Q: The target is a BON domain-containing protein from an Armatimonadota bacterium, possibly just one domain of it: MAREENLRLVRRVRHEFARHPIDTNLMVVSANHGIVKIQGTIKRMRGHDIDVEATVHKIATNLRGKDGIRDVVIECMFR

The starting minibinder has 87 residues: PSPREEEEIREAVLALIGELLDVLDELIEAMYAAQERHGLDPDETEAAIERIQAKVFAKIKREDTTLDEYRALIAELRRMLAAVRGQ

Here is the predicted structure of the unmutated complex.
Amino acid sequence: MAREENLRLVRRVRHEFARHPIDTNLMVVSANHGIVKIQGTIKRMRGHDIDVEATVHKIATNLRGKDGIRDVVIECMFR
Amino acid sequence: PSPREEEEIREAVLALIGELLDVLDELIEAMYAAQERHGLDPDETEAAIERIQAKVFAKIKREDTTLDEYRALIAELRRMLAAVRGQ
């Protein structure tokens, strides 16, 4: 996979996560051969009472099969 | 502000962030289209996109970014989008 393609996938994923009230400062996103990995830690944003894990899985579901993303693998911690 | 008013402010912030990211996505696509149309250097296009993205995320990352600051940034990106599309 070309470096430019991987950068576009990571950008697309980060933009989608940023739409939700979750703290992604410790999130790590990588892409290779259309497979996106979500690693690191994702936290609840202060002042929001949401289920972070459920939100992340919903985001992943919405991303799969779109814009060159073949799959999203969730390997992060939730806090 | 009351808990209800604080929630309304948070929802307004999330709505503006959504609009900001929509405009950013449109701008990035327009910049790639301009690169192809004019034969621009791909590395320079990527660097310009990264600078704009960094500016946007610096604002989103701050807890104290105001509604007016988001509105100003949205307006800035819309001006850039119009300029790129007019090339």

Where do they meet?

A: Every structure here is computed, and the effect of each substitution is inferred from those predictions, not measured. The site is an arginine-rich helical face of the target, made of E4, L7, R8, R11, R14, H15, A18 and R19, together with loop residues H20, P21, D23, N25 and M45 to H48. The binder lays its first and second helices against it. Each mutant is compared with the parent sequence, meaning the best design up to that point.

Q: What does I17R do, in the binder's first helix?

A: Predicted affinity rises. The isoleucine only grazes target A18, whereas arginine rests against target M45. Its long side chain probably helps by reaching a loop that isoleucine cannot. R17 joins the parent sequence.

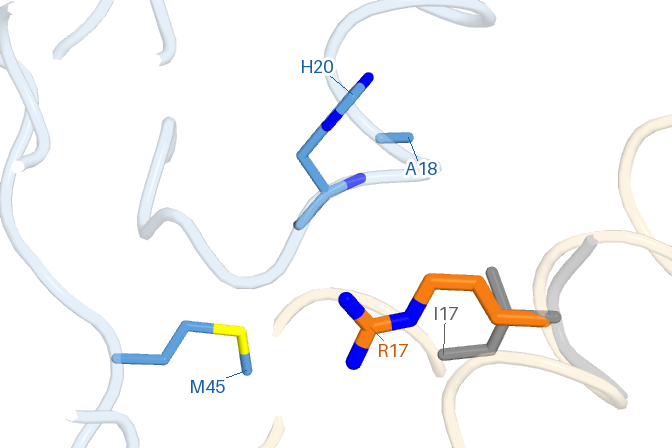
Binder I17R near target A18, H20 and M45, with the old side chain in gray, the new one in orange and target residues in blue. Each close-up shows one of several predicted models, with close polar atoms joined by dashes; the text follows the consensus of the predictions, so the two can differ.

Q: And Y32D, farther along that helix?

A: It is predicted to weaken binding, so Y32 stays. The tyrosine lies against target R8 and hydrogen-bonds to target R11, while aspartate makes no lasting contact. Its charge suits these arginines, but it is probably too short to reach them.

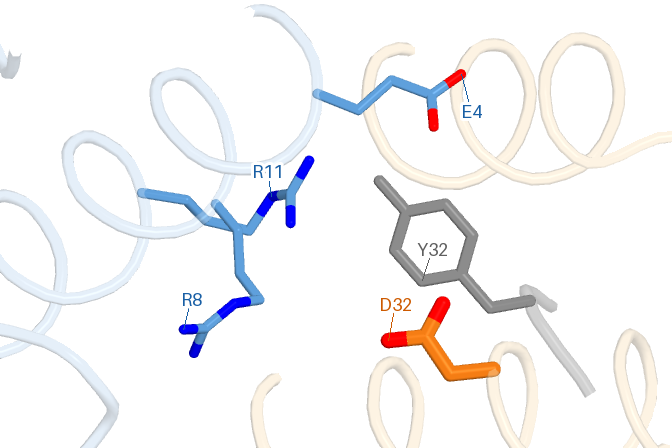
Binder Y32D with target E4, R8 and R11.

Q: How does L14M fare, also in the first helix?

A: This is a predicted gain, and M14 is carried forward. Leucine touches only target P21; methionine keeps that contact and adds target H20 and M45. A flexible, unbranched hydrophobic chain seems to fit better among these loop residues.

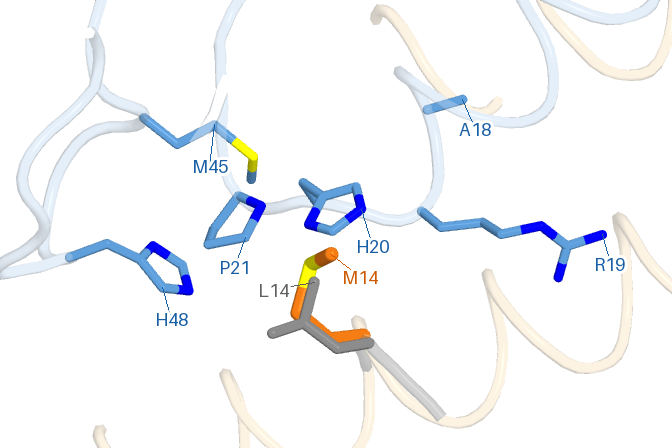
Binder L14M with target residues including H20, P21 and M45.

Q: What about R17Y?

A: Predicted affinity falls sharply, and R17 remains. The arginine lies against target M45, but the tyrosine mutant has no reliably predicted binding position, so its contacts cannot be read. A rigid ring may be a poor stand-in for a long, flexible chain.

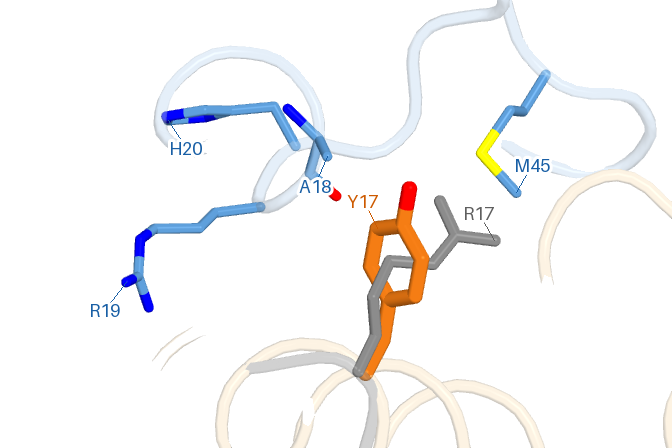
Binder R17Y, laid onto the parent sequence's pose, with target A18, R19, H20 and M45.

Q: In the second helix, what comes of Q53D?

A: It is predicted to boost binding, and D53 enters the parent sequence. Glutamine sits against target R11 and H15 and hydrogen-bonds to the histidine. Aspartate gives up the packing, keeps a hydrogen bond to H15 and forms a salt bridge with target R14. Pairing with that positive charge probably accounts for the gain.

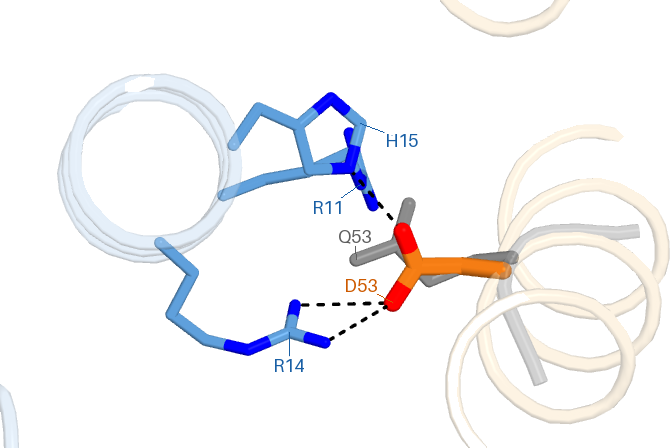
Binder Q53D with target R11, R14 and H15.

Q: And E50R, a turn earlier in that helix?

A: Predicted affinity is essentially unchanged, so E50 stays. In the present parent sequence the glutamate only skims target L7 and R11, and arginine finds no stable partner. With so little contact here, even reversing the charge seems to matter little.

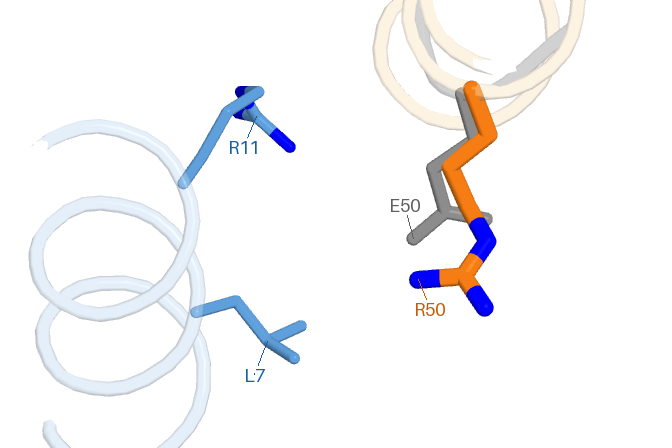
Binder E50R with target L7 and R11.

Q: What happens with L21H, in the first helix?

A: The result is a large predicted loss, and L21 is retained. Leucine nestles against target H15, A18 and R19, and histidine touches the same residues. Meanwhile binder R17 leaves target M45 and hydrogen-bonds to the backbone of target A18. The contacts alone don't explain so large a drop, but a polar ring may sit badly where a hydrophobic side chain was enclosed.

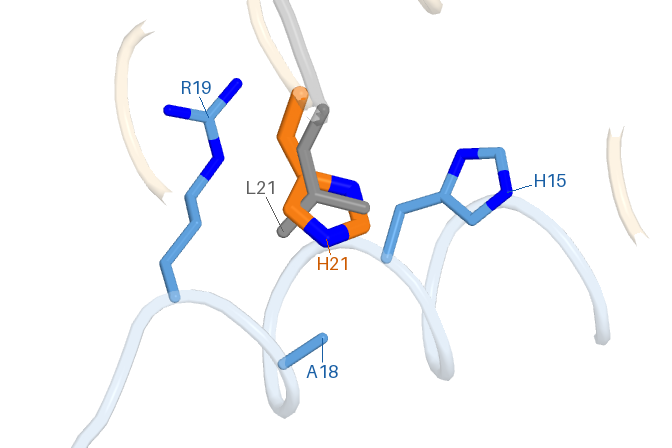
Binder L21H with target H15, A18 and R19.

Q: What does Y32E do?

A: It leaves predicted binding about level, and Y32 stays. Tyrosine hydrogen-bonds to target R8 and R11 and lies against R8; glutamate trades all this for a salt bridge with R8. Being longer than aspartate, it reaches the arginine, which plausibly makes up for the missing ring.

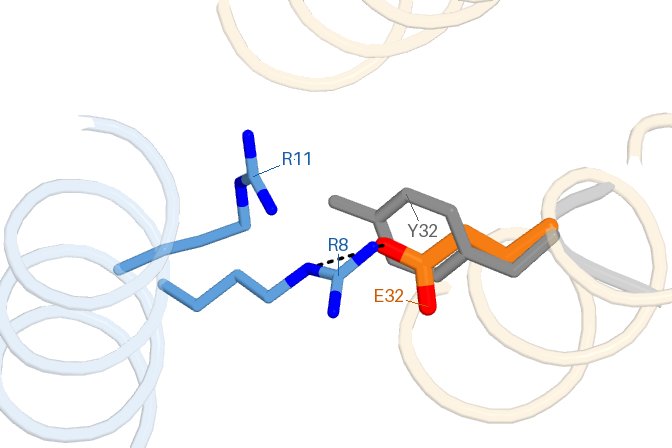
Binder Y32E with target R8 and R11.

Q: And E63N, in the loop after the second helix?

A: There is no clear predicted gain or loss, so E63 is kept. The glutamate forms a salt bridge with target R46 but also sits near the negative charge of target D23. Asparagine holds no consistent contact, so losing the attraction and the repulsion may cancel out. Binder R17 also slips off target M45, which suggests that this contact is not the whole of its value.

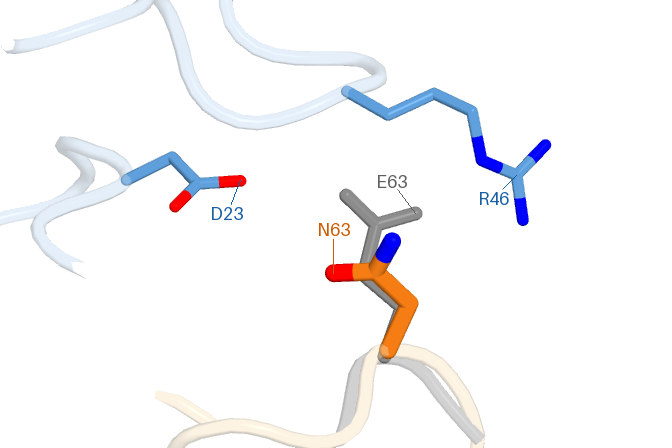
Binder E63N with target D23 and R46.

Q: How does L21R turn out?

A: It is predicted to diminish binding severely, and the leucine stays. Where L21 fits against target H15, A18 and R19, the arginine mutant yields no dependable bound arrangement. Putting a positive charge beside R19 is probably costly, and as with histidine, a polar group displaces a hydrophobic one.

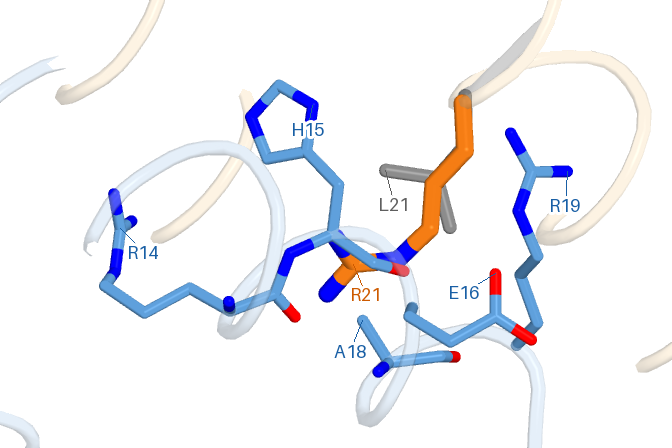
Binder L21R, laid onto the parent sequence's pose, with target residues including H15, A18 and R19.

Q: What about I28V, in the first helix?

A: Predicted affinity holds steady, and the parent sequence keeps I28. Isoleucine just brushes target R11 and H15, and the smaller valine brushes only R11. Trimming such a marginal contact apparently costs little.

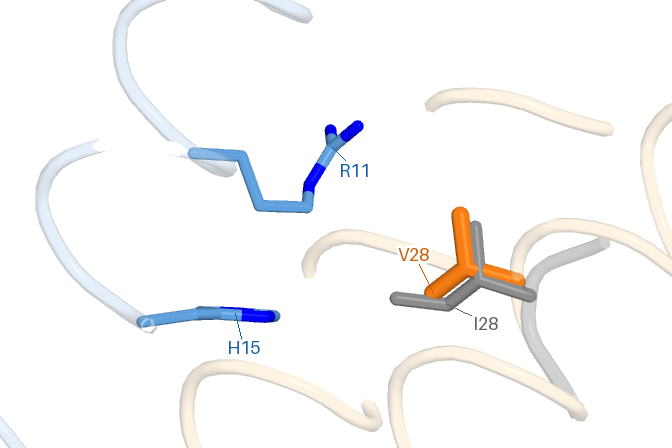
Binder I28V with target R11 and H15.

Q: In the second helix, what does F57Y do?

A: Predicted affinity falls, so F57 stays. Phenylalanine lies across target R14, H15 and A18. Tyrosine does too, and adds hydrogen bonds to the backbone of R14 and H15, but binder K61 loses its backbone hydrogen bond with target N25. Making room for the hydroxyl may shift the binder slightly; new hydrogen bonds do not guarantee a better fit.

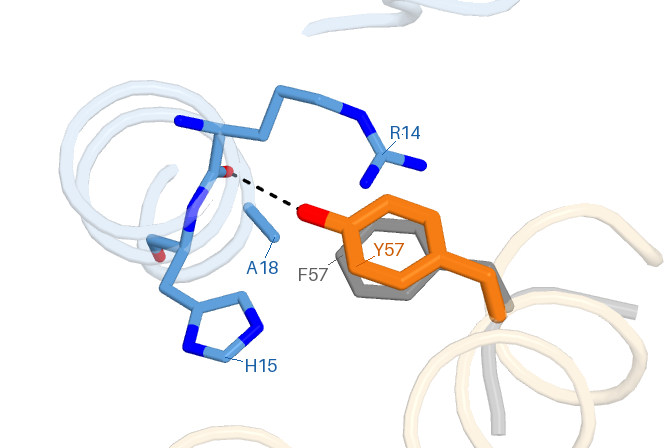
Binder F57Y with target R14, H15 and A18.

Q: And F57Q?

A: This mutant is predicted to weaken binding and is set aside. The ring's packing against target R14, H15 and A18 shrinks to a glancing touch on H15. Binder D53 loses its salt bridge with target R14 and leans on target R11 instead, and the bond between binder K61 and target N25 again disappears. Phenylalanine seems both to cover this patch and to keep its neighbors positioned.

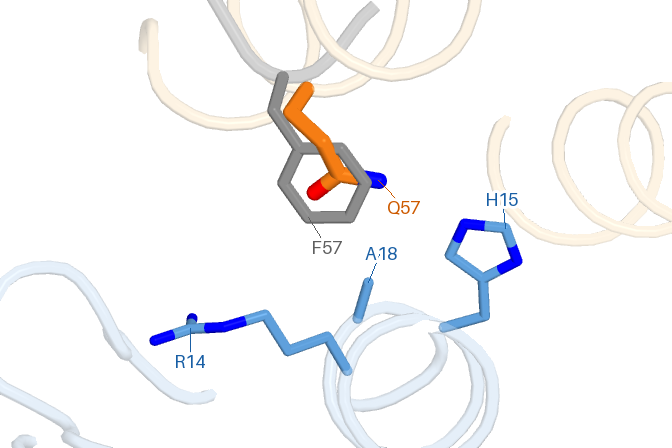
Binder F57Q with target R14, H15 and A18.

Q: What comes of E46S, early in the second helix?

A: Predicted binding is much the same, and E46 remains. The glutamate's salt bridge with target R11 gives way to a hydrogen bond from serine to target E4, and binder D43 is no longer close to the like charge of E4. These changes may roughly balance.

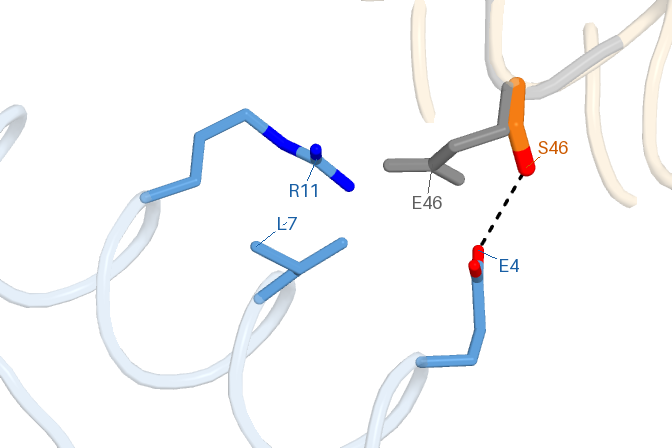
Binder E46S with target E4, L7 and R11.

Q: How about E50D?

A: Predicted affinity neither rises nor falls appreciably, so E50 stays. Aspartate turns a faint contact with target L7 and R11 into a salt bridge with R11. Binder E46 already pairs with that arginine in the parent sequence, which may be why another acid adds little.

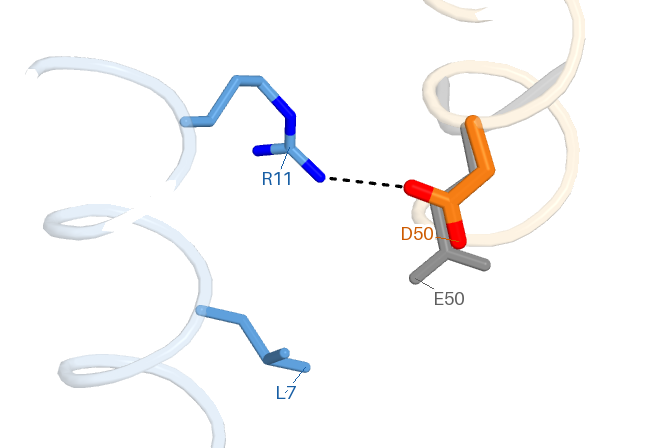
Binder E50D with target L7 and R11.

Q: What does R17Y do now that the parent sequence carries D53?

A: It again brings a large predicted loss, and R17 is kept. Arginine's contact with target M45 is replaced by a slight touch of tyrosine on target A18. Binder M14 also loses target M45, and binder L21 loses target H15. Binder K61 moves from target N25 to lie against target A18, hydrogen-bonding to the backbone there and at target H20. The ring appears to unsettle the fit well beyond its own position.

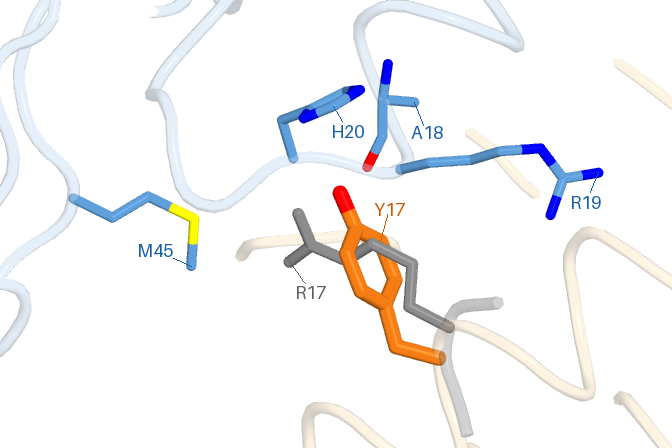
Binder R17Y with target A18, R19, H20 and M45.

Q: And R10K, early in the first helix?

A: It makes no real difference to predicted affinity, and R10 stays. Both side chains lie along target G47 and H48 and hydrogen-bond to the backbone of G47. Either long, positively charged residue seems able to serve this loop.

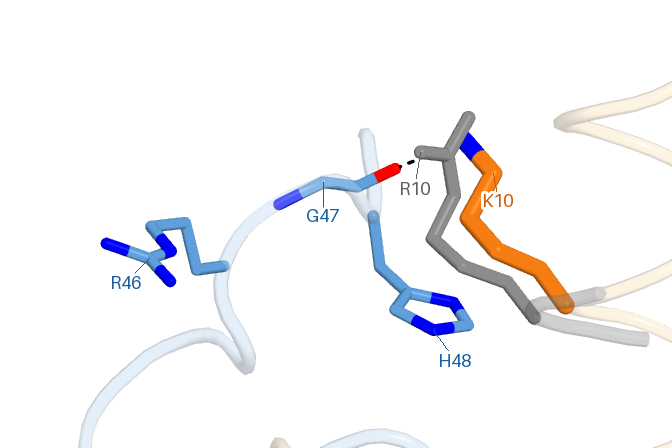
Binder R10K with target R46, G47 and H48.

Q: Which design is best overall?

A: The one combining I17R, L14M and Q53D. It has a confidently modelled interface and a large predicted gain over the start. Its sequence is: PSPREEEEIREAVMALRGELLDVLDELIEAMYAAQERHGLDPDETEAAIERIDAKVFAKIKREDTTLDEYRALIAELRRMLAAVRGQ

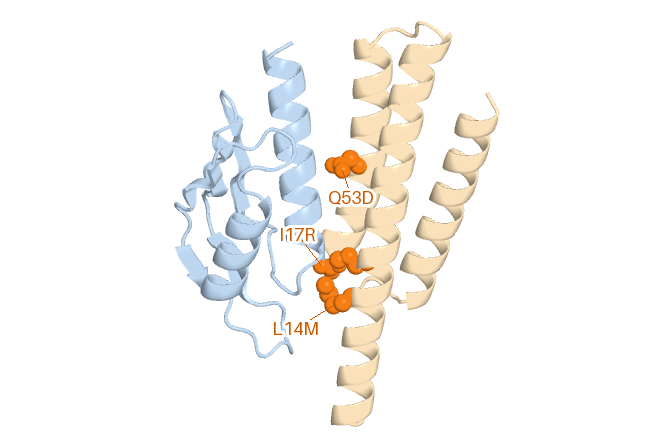
The whole final complex, with the target in pale blue, the binder in pale orange and the side chains that differ from the start as orange spheres.

Q: What does this target want from a binder?

A: The predictions favor a hydrophobic center against target H15 and A18, supplied by leucine at binder position 21 and phenylalanine at 57. Toward the target loops holding P21 and M45, they favor long, flexible side chains: methionine at binder position 14 and arginine at 17. Arginine and lysine do equally well at binder position 10, beside target G47.

Around that center, the target's arginines call for partners that can reach them. Aspartate at binder position 53 pairs with target R14, and either tyrosine or glutamate at 32 meets target R8. Binder D22 and D25 form salt bridges with target R19, though no mutant tests their worth. Binder positions 28, 46, 50 and 63 tolerate the substitutions tried, without a predicted gain.

In the binder, the predictions argue most strongly against histidine or arginine at 21 and tyrosine at 17. They also disfavor tyrosine or glutamine at 57, and aspartate at 32.